The starting design was a 66-residue helical minibinder directed against a restriction endonuclease from the Terrabacteria group. All structures and outcomes described here were computed rather than measured, so every effect on binding is a prediction.

Target sequence (possibly a single domain of the enzyme): MRVGEAVETSTAAGDSSEQRRVEMLMLTLLQQKLGITLAPRRLHSPDGAFIDVDGVATNNSVLVECWAHQGTAKVAQKYKLVNDAAKLQWAATWLSPRPAGLFLCVSDEAAVKHLRGTSWQGAAIRQMGVCLEVVQLQDDDVLALVEAQRRQFR

Starting binder sequence: SFAAENRAFALELFQNKELDKYYDKVDIEDDEVLEKAWGSFLGLTAKELKEKFKKLVEWVIELKNQ

This is the structural model for those sequences.
Amino acid sequence: MRVGEAVETSTAAGDSSEQRRVEMLMLTLLQQKLGITLAPRRLHSPDGAFIDVDGVATNNSVLVECWAHQGTAKVAQKYKLVNDAAKLQWAATWLSPRPAGLFLCVSDEAAVKHLRGTSWQGAAIRQMGVCLEVVQLQDDDVLALVEAQRRQFR
Amino acid sequence: SFAAENRAFALELFQNKELDKYYDKVDIEDDEVLEKAWGSFLGLTAKELKEKFKKLVEWVIELKNQ
């Protein structure tokens, strides 16, 4: 029953373009808040592996993973947050000098509220030494992100 | 080994572009169904997926403390 040429809209690059735009804006807001320059960067481990990190300070002193999301996290997204935190701390274990700060940067407190209490995910992220940063988007960007999230809904 | 297995799993998670497709989906019908579909992408049951993530966290914390 497969329609060979049919493509799910969730697989189209355009469906996530607002999320990518807003994540770039969030990185800009965070660099202004911290007084540093942050840029996307591929980091190479000593044994030849690599990871892509959303925001890296010029001397690797700060590592950031961004998640543009309004509203509460769903099950898969809760695993995403643990994954991103582990990714940052793993990189920190082989970067020299060791990064001074590891951040998950989100656009809404609601998206990380499950991490503020006693959940296993919250405890894990704190024990991995990863801080949560919430940046406030302007109303128009919030609306655009919410609209994009609704269109990704499936 | 524990370390080798966790490193392999970590890299699969950190580098897997197909996994990124699933993070943005919203499951309003059944979180268990979504978790099973996500786990099956990695060749794991939902229970195995959760256990592997907890072991990954333990491994990273061990590395942090070394």
């Amino acid at each position: 029953m497969r329609v060979g040429e049919a493509v799910e809209t969730s697989t189209a690059a355009g469906d996530s373009s607002e999320q990518r735009r807003v994540e770039m804006l969030m990185l800009t807001l965070l660099q202004q808040k911290l007084g540093i320059t942050l840029a996307p960067r591929r980091l190479h481990s000593p044994d030849g592996a690599f990871i892509d990190v959303d925001g890296v300070a010029t001397n690797n002193s700060v590592l950031v993973e961004c998640w543009a999301h309004q509203g509460t996290a769903k099950v898969a997204q809760k695993y995403k947050l643990v994954n991103d935190a582990a990714k940052l701390q793993w990189a920190a274990t082989w970067l020299s000098p060791r990064p001074a700060g590891l951040f998950l940067c989100v656009s809404d407190e609601a998206a990380v509220k499950h991490l503020r209490g006693t959940s296993w995910q919250g405890a894990a992220i704190r024990q991995m030494g990863v801080c949560l940063e919430v940046v406030q988007l302007q109303d128009d960007d919030v609306l655009a992100l919410v609209e994009a999230q609704r269109r990704q809904f499936r | 080994s524990f370390a080798a297995e966790n490193r392999a799993f970590a890299l699969e998670l950190f580098q897997n572009k197909e996994l990124d497709k699933y993070y943005d989906k919203v499951d309003i019908e059944d979180d268990e169904v979504l978790e099973k579909a996500w786990g099956s992408f990695l060749g794991l049951t939902a229970k195995e997926l959760k256990e592997k993530f907890k072991k990954l966290v333990e491994w990273v914390i061990e590395l942090k403390n070394q």

The binder lay along the target helix containing Tyr79, Asn83 and Trp90. Binder helix 1 set Leu11 and Phe14 against target Trp90, while helices 2 and 3 covered the region around target Val75, Ala76 and Tyr79. Binder helix 4 ran alongside and also reached target Trp120, Ala124 and Met128. Each step was compared with the parent sequence, meaning the best design up to that point, and all replacements were in the binder.

## Step 1: p.Lys54Pro

The replacement p.Lys54Pro sent predicted binding sharply downward. Binder Lys54 had rested against target Trp120, and the variant could not be placed reliably on the target. Proline lacks a backbone amide hydrogen and probably disrupted helix 4.

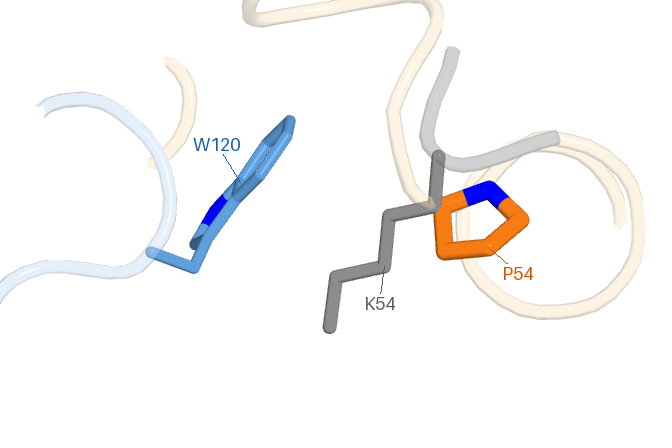
The p.Lys54Pro variant laid onto the parent's pose near target Trp120, with the old side chain gray, the new one orange and target residues blue. The close-ups each come from a single predicted structure, whose polar contacts are dashed; the discussion ignores those that don't recur across predictions.

## Step 2: p.Tyr23Glu

Applied to the parent sequence, p.Tyr23Glu disfavored binding in the model. In helix 2, Tyr23 had lain against target Ala76, Tyr79 and Lys80. Glutamate kept the Lys80 contact and a backbone hydrogen bond to target Gln77, and added a hydrogen bond to target Gln19. This apparently did not compensate for losing the ring's packing against Ala76 and Tyr79.

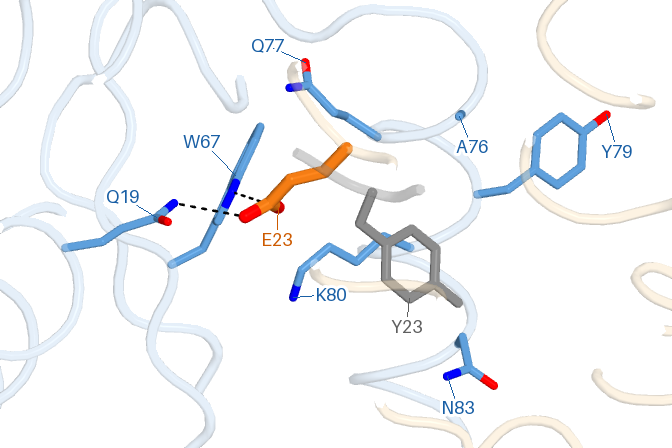
The p.Tyr23Glu site with target Gln19, Ala76, Gln77, Tyr79 and Lys80.

## Step 3: p.Tyr23Trp

With p.Tyr23Trp, predicted binding suffered. Tryptophan retained the tyrosine's partners and also reached target Asn83, so the contacts did not explain the decline. The larger ring may have fitted less comfortably.

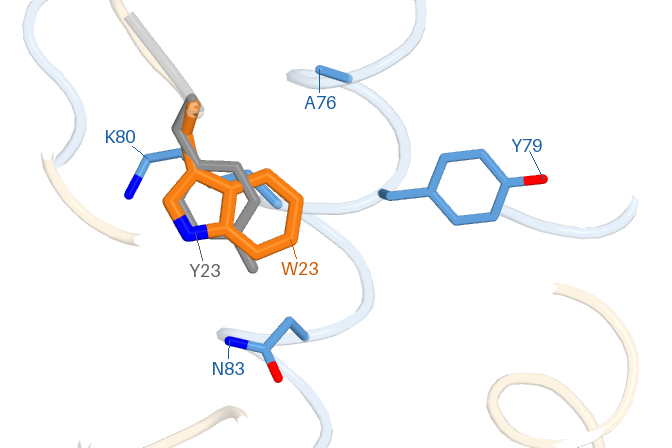
The p.Tyr23Trp site with target Ala76, Tyr79, Lys80 and Asn83.

## Step 4: p.Leu13Tyr

Following p.Leu13Tyr, modelled binding was greatly reduced. Both side chains touched target Asn83 from helix 1, leaving no obvious cause in the contacts. One possibility was that the site could not easily accommodate a long, rigid aromatic group.

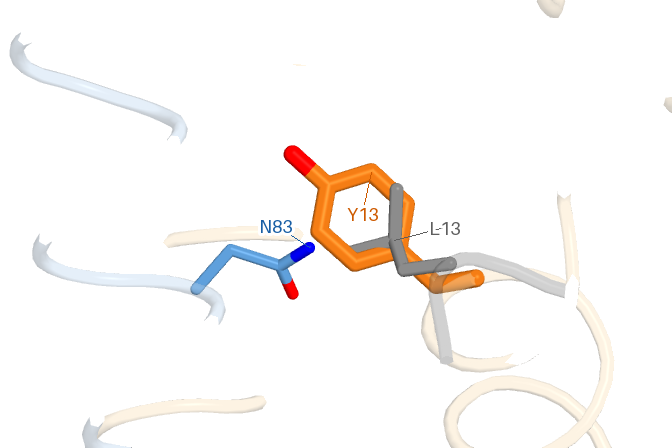
The p.Leu13Tyr site beside target Asn83.

## Step 5: p.Asp31Met

For p.Asp31Met, predicted affinity went down. Asp31 in helix 3 had touched target Val75, whereas methionine found no stable partner. Binder Asp24 also lost its hydrogen bond to target Gln19. Added hydrophobicity seemed to offer little when the side chain did not settle on the target.

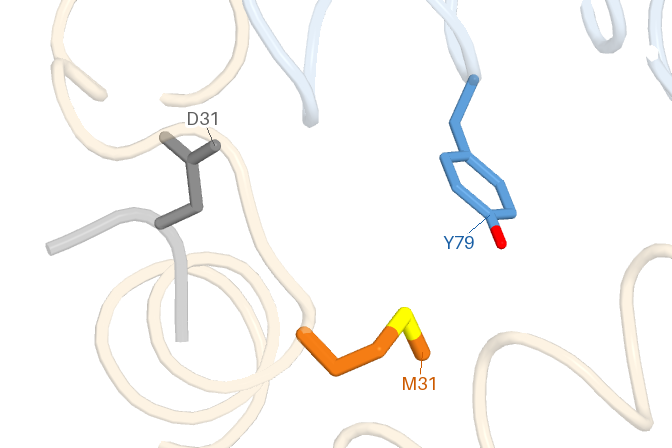
The p.Asp31Met site near target Tyr79, with the parent laid onto the variant's pose.

## Step 6: p.Phe14Met

The effect of p.Phe14Met on predicted binding was downward. Phe14 in helix 1 had sat among target Ile51, Asn83, Ala86, Lys87 and Trp90. Methionine kept these partners except Asn83, while binder Phe53 lost contact with target Val82 and Asn83. A flexible chain probably filled this largely nonpolar site less well than a flat ring.

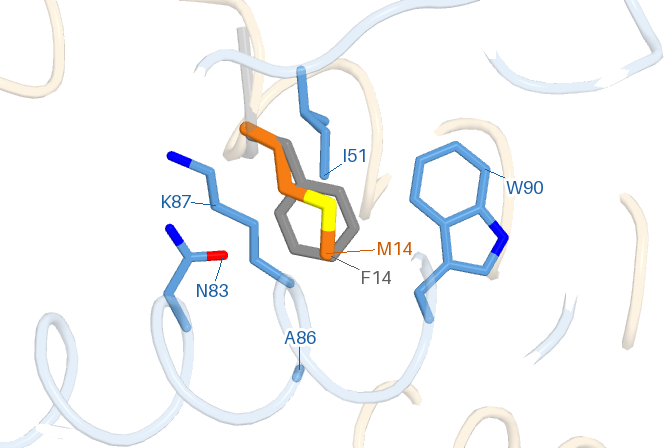
The p.Phe14Met site among target Ile51, Asn83, Ala86, Lys87 and Trp90.

## Step 7: p.Phe53Val

Applied to the parent sequence, p.Phe53Val was roughly neutral for predicted binding and was not retained. The smaller side chain in helix 4 still met target Tyr79 but no longer reached Val82 or Asn83. New contacts elsewhere, including binder Trp38 against target Ala76, may have offset the loss.

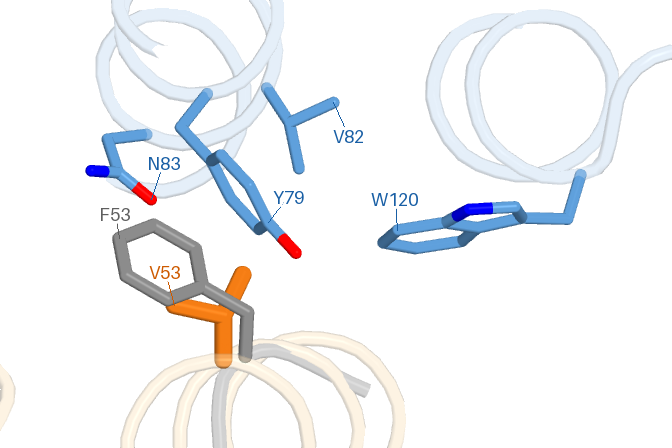
The p.Phe53Val site with target Tyr79, Val82, Asn83 and Trp120.

## Step 8: p.Val60Ile

With p.Val60Ile, predicted binding improved, and the variant became the parent sequence. Val60 in helix 4 had contacted target Gln89 and Met128. Isoleucine preserved these contacts and extended to target Trp90, suggesting that its extra carbon filled spare nonpolar space. Binder Trp38 also gained contact with target Ala76.

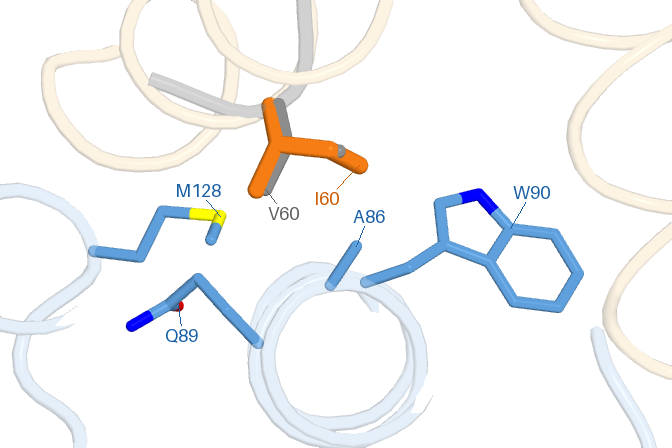
The p.Val60Ile site with target Ala86, Gln89, Trp90 and Met128.

## Step 9: p.Phe14Ile/p.Leu49Ile

Following p.Phe14Ile/p.Leu49Ile, computed binding was greatly reduced. Of the target residues around binder Phe14, isoleucine reached only Lys87. In helix 4, Leu49 had by now come to rest against target Tyr79, but Ile49 made no persistent contact. The loss of ring packing was consistent with step 6, although the decline could not be divided between the replacements.

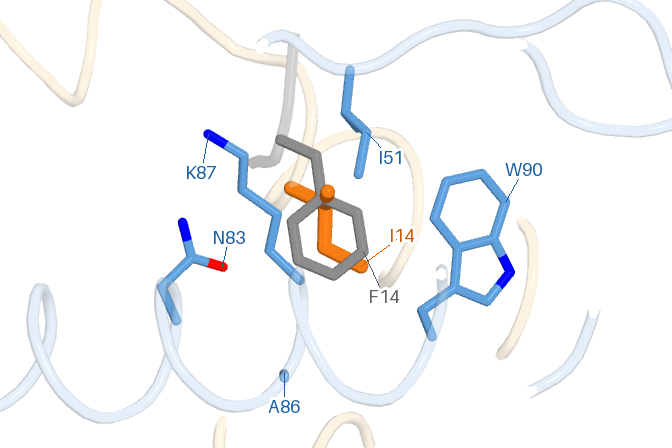
The p.Phe14Ile site among target Ile51, Asn83, Ala86, Lys87 and Trp90.

## Step 10: p.Asp20Met/p.Phe53Leu

For p.Asp20Met/p.Phe53Leu, predicted affinity fell. Position 20 in helix 2 only grazed the target, at Lys80 before and Asn83 afterward. Binder Leu53 kept target Tyr79 and Val82 and exchanged Asn83 for Trp120, while binder Phe14 lost target Ile51. Since valine had been tolerated at position 53, removal of that ring was not a sufficient explanation, and neither replacement could be singled out.

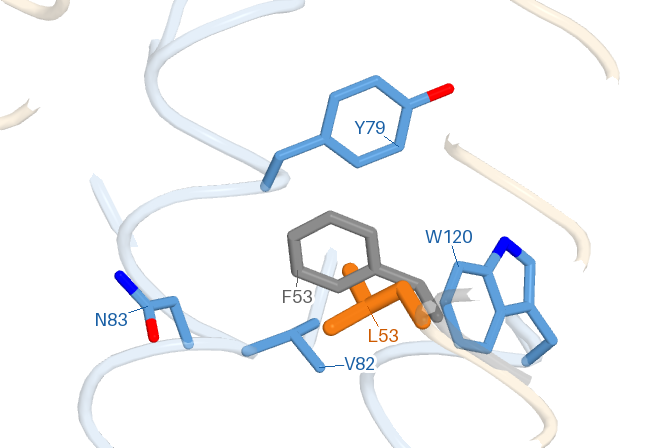
The p.Phe53Leu site with target Tyr79, Val82, Asn83 and Trp120.

## Step 11: p.Ile61Val

The replacement p.Ile61Val moved predicted binding in no clear direction, and the parent sequence was kept. Valine in helix 4 touched target Gln127 and Met128 just as isoleucine had, so the extra carbon appeared dispensable here.

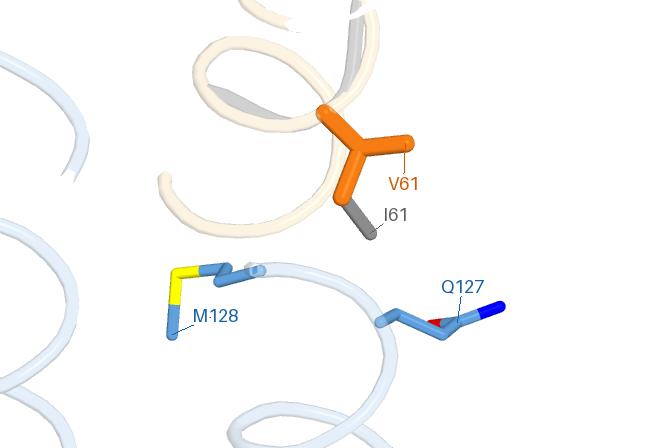
The p.Ile61Val site beside target Gln127 and Met128.

## Step 12: p.Tyr23Arg

Applied to the parent sequence, p.Tyr23Arg was predicted to disfavor binding. In this parent, Tyr23 lay against target Ala76, Tyr79 and Lys80 and hydrogen-bonded to Asn83. Arginine retained only Lys80 from that set. It formed a salt bridge with target Glu23 but brought its positive charge close to target Arg20 and Lys80. Repulsion and lost packing probably outweighed the new ion pair.

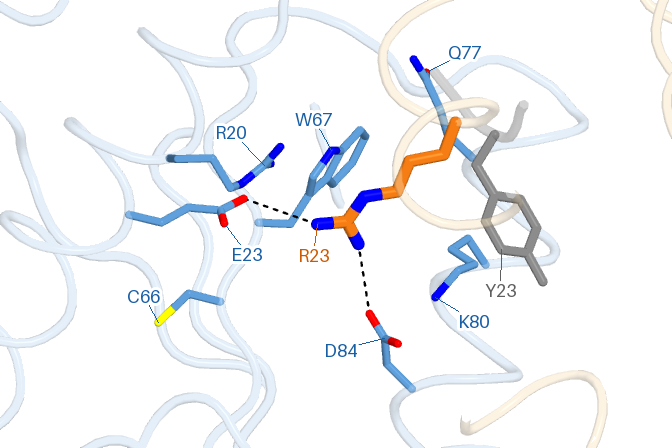
The p.Tyr23Arg site with target Arg20, Glu23, Gln77 and Lys80.

## Step 13: p.Leu34Gln/p.Ile61Val

With p.Leu34Gln/p.Ile61Val, modelled binding was essentially unaffected, and the pair was not adopted. Leu34 in helix 3 had rested against target Lys74, Val75 and Ala76. Glutamine still touched Lys74 and Val75 and formed hydrogen bonds to the backbone of Val75 and Ala76. Binder Val61 kept target Gln127 and Met128. The new bonds may only have balanced the cost of removing water from a polar group.

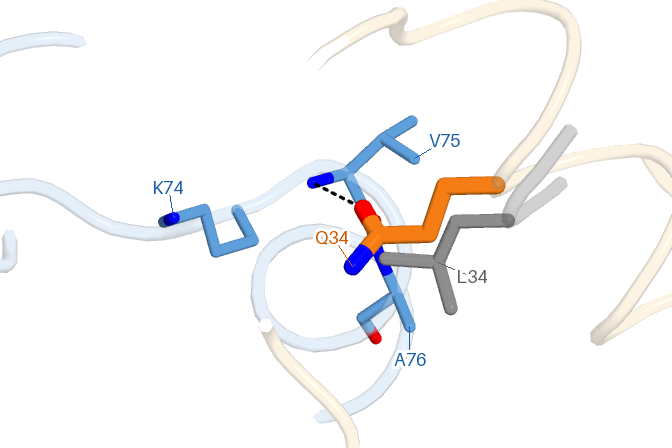
The p.Leu34Gln site with target Lys74, Val75 and Ala76.

## Step 14: p.Leu34Asp/p.Ile61Val

Following p.Leu34Asp/p.Ile61Val, predicted binding was enhanced, and both replacements entered the parent sequence. Binder Asp34 gave up leucine's packing against target Lys74 and Ala76, still touched Val75, and hydrogen-bonded to the backbone of Val75 and Ala76. The partners of binder position 61 were unchanged. Among other shifts, binder Asp24 gained a hydrogen bond to target Ser16 and a salt bridge with target Arg20.

This variant differed from that of step 13 only at position 34, which pointed to aspartate as the source of the gain. Target Val75 and Ala76 lay at the start of a helix, where exposed backbone amides and a partial positive charge generally suit a carboxylate. That could explain its advantage over both leucine and uncharged glutamine.

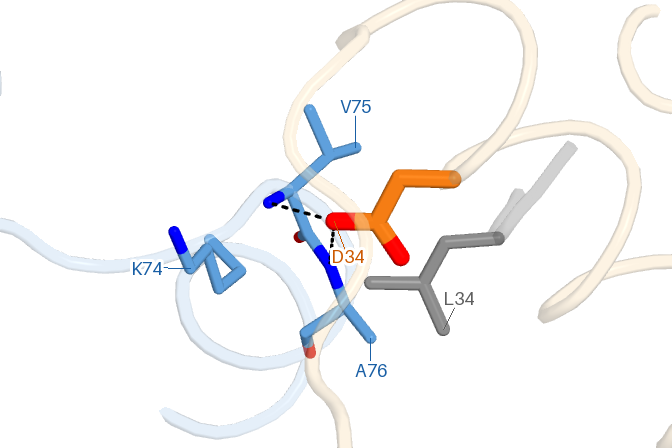
The p.Leu34Asp site with target Lys74, Val75 and Ala76.

## Step 15: p.Asp24Leu/p.Leu49Ala

For p.Asp24Leu/p.Leu49Ala, predicted affinity dropped steeply, and no dependable bound arrangement emerged. Asp24 in helix 2 had engaged target Ser16, Gln19 and Arg20, while binder Leu49 had met target Tyr79. Leucine could not reproduce the aspartate's polar bonds, and alanine offered much less packing surface. Either change, or both, might have been responsible.

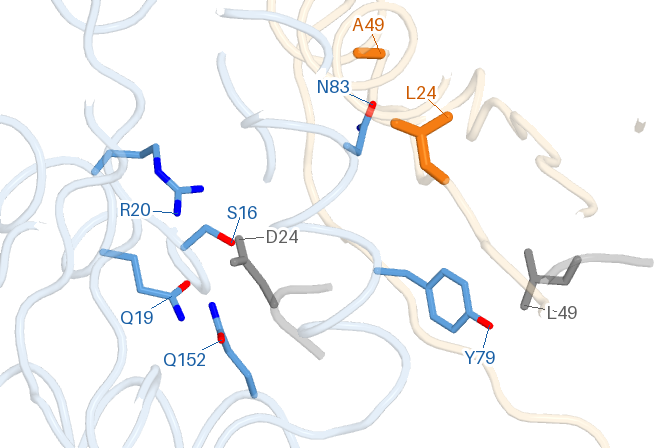
The p.Asp24Leu/p.Leu49Ala variant laid onto the parent's pose, with target Ser16, Gln19, Arg20 and Tyr79.

## Step 16: p.Leu11Ile

The replacement p.Leu11Ile shifted predicted binding downward. Both isomers contacted target Ala49 and Trp90 from helix 1, so the local contacts gave no explanation. Isoleucine branches close to the backbone and may have suited the helix less well.

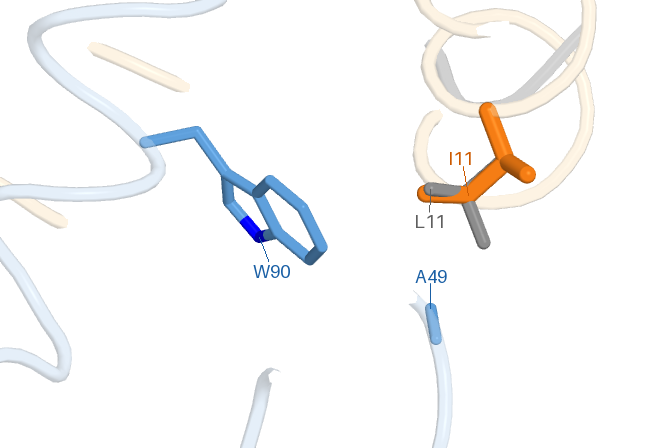
The p.Leu11Ile site beside target Ala49 and Trp90.

## Step 17: p.Trp38Tyr

Applied to the parent sequence, p.Trp38Tyr favored binding in the model and was carried forward. Tyrosine in helix 3 met target Ala76 and Tyr79, as tryptophan had, and no contacts were gained elsewhere. The smaller ring may have seated more easily, but the contacts alone did not account for the improvement.

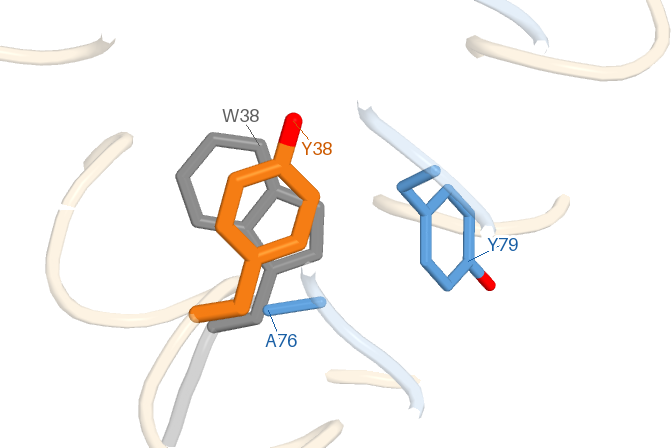
The p.Trp38Tyr site beside target Ala76 and Tyr79.

## Step 18: p.Glu29Trp

With p.Glu29Trp, predicted binding was about the same, and the parent sequence stood. Glu29, in the loop before helix 3, had formed a salt bridge with target Lys74. Tryptophan lay against that lysine instead, and binder Lys25 gained contact with target Arg154. The new packing seemed to roughly replace the ion pair.

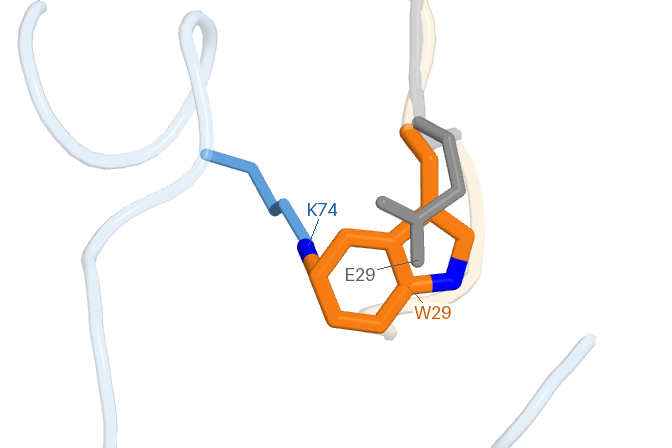
The p.Glu29Trp site beside target Lys74.

## Step 19: p.Arg7Phe

Following p.Arg7Phe, predicted binding was greatly reduced. Arg7 in helix 1 had formed a salt bridge with target Asp47, whereas phenylalanine leaned against target Trp90. Here, unlike at binder position 29, aromatic packing appeared to be a poor substitute for charge pairing.

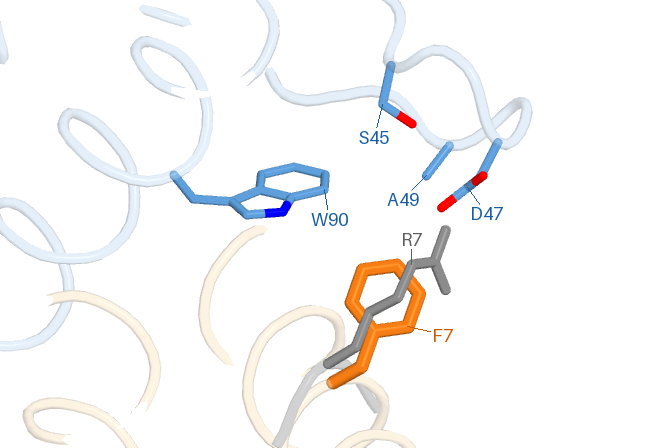
The p.Arg7Phe site with target Ser45, Asp47, Ala49 and Trp90.

## Final design

The best design came from step 17 and carried p.Leu34Asp/p.Trp38Tyr/p.Val60Ile/p.Ile61Val. Its predicted binding was far better than that of the starting design, and its interface was modelled with confidence.

Final binder sequence: SFAAENRAFALELFQNKELDKYYDKVDIEDDEVDEKAYGSFLGLTAKELKEKFKKLVEWIVELKNQ

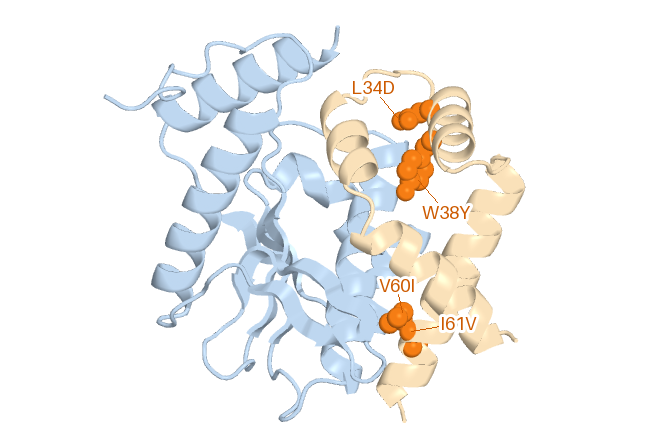
The whole final complex, with the target pale blue, the binder pale orange and side chains that differ from the start shown as orange spheres.

## What the predictions favored

The predictions favored closely fitted packing along the target helix from Val75 to Thr93. Around target Trp90, the preferred binder residues were leucine at position 11, phenylalanine at 14 and isoleucine at 60. Near target Ala76, tyrosine outperformed tryptophan at binder positions 23 and 38.

Specific charges were favored around this packing: binder Arg7 opposite target Asp47, and binder Asp34 at the exposed backbone of target Val75 and Ala76. Aspartate was also preferred to methionine at binder position 31. Keeping binder Asp24 near target Arg20 and binder Leu49 against target Tyr79 appeared prudent, although they were changed only in combinations. Binder positions 29, 53 and 61 were more permissive, tolerating tryptophan, valine and valine, respectively.

The models argued against proline within binder helix 4, tyrosine in place of Leu13, a charged residue in place of Tyr23, and exchanging the charge of Arg7 for an aromatic ring.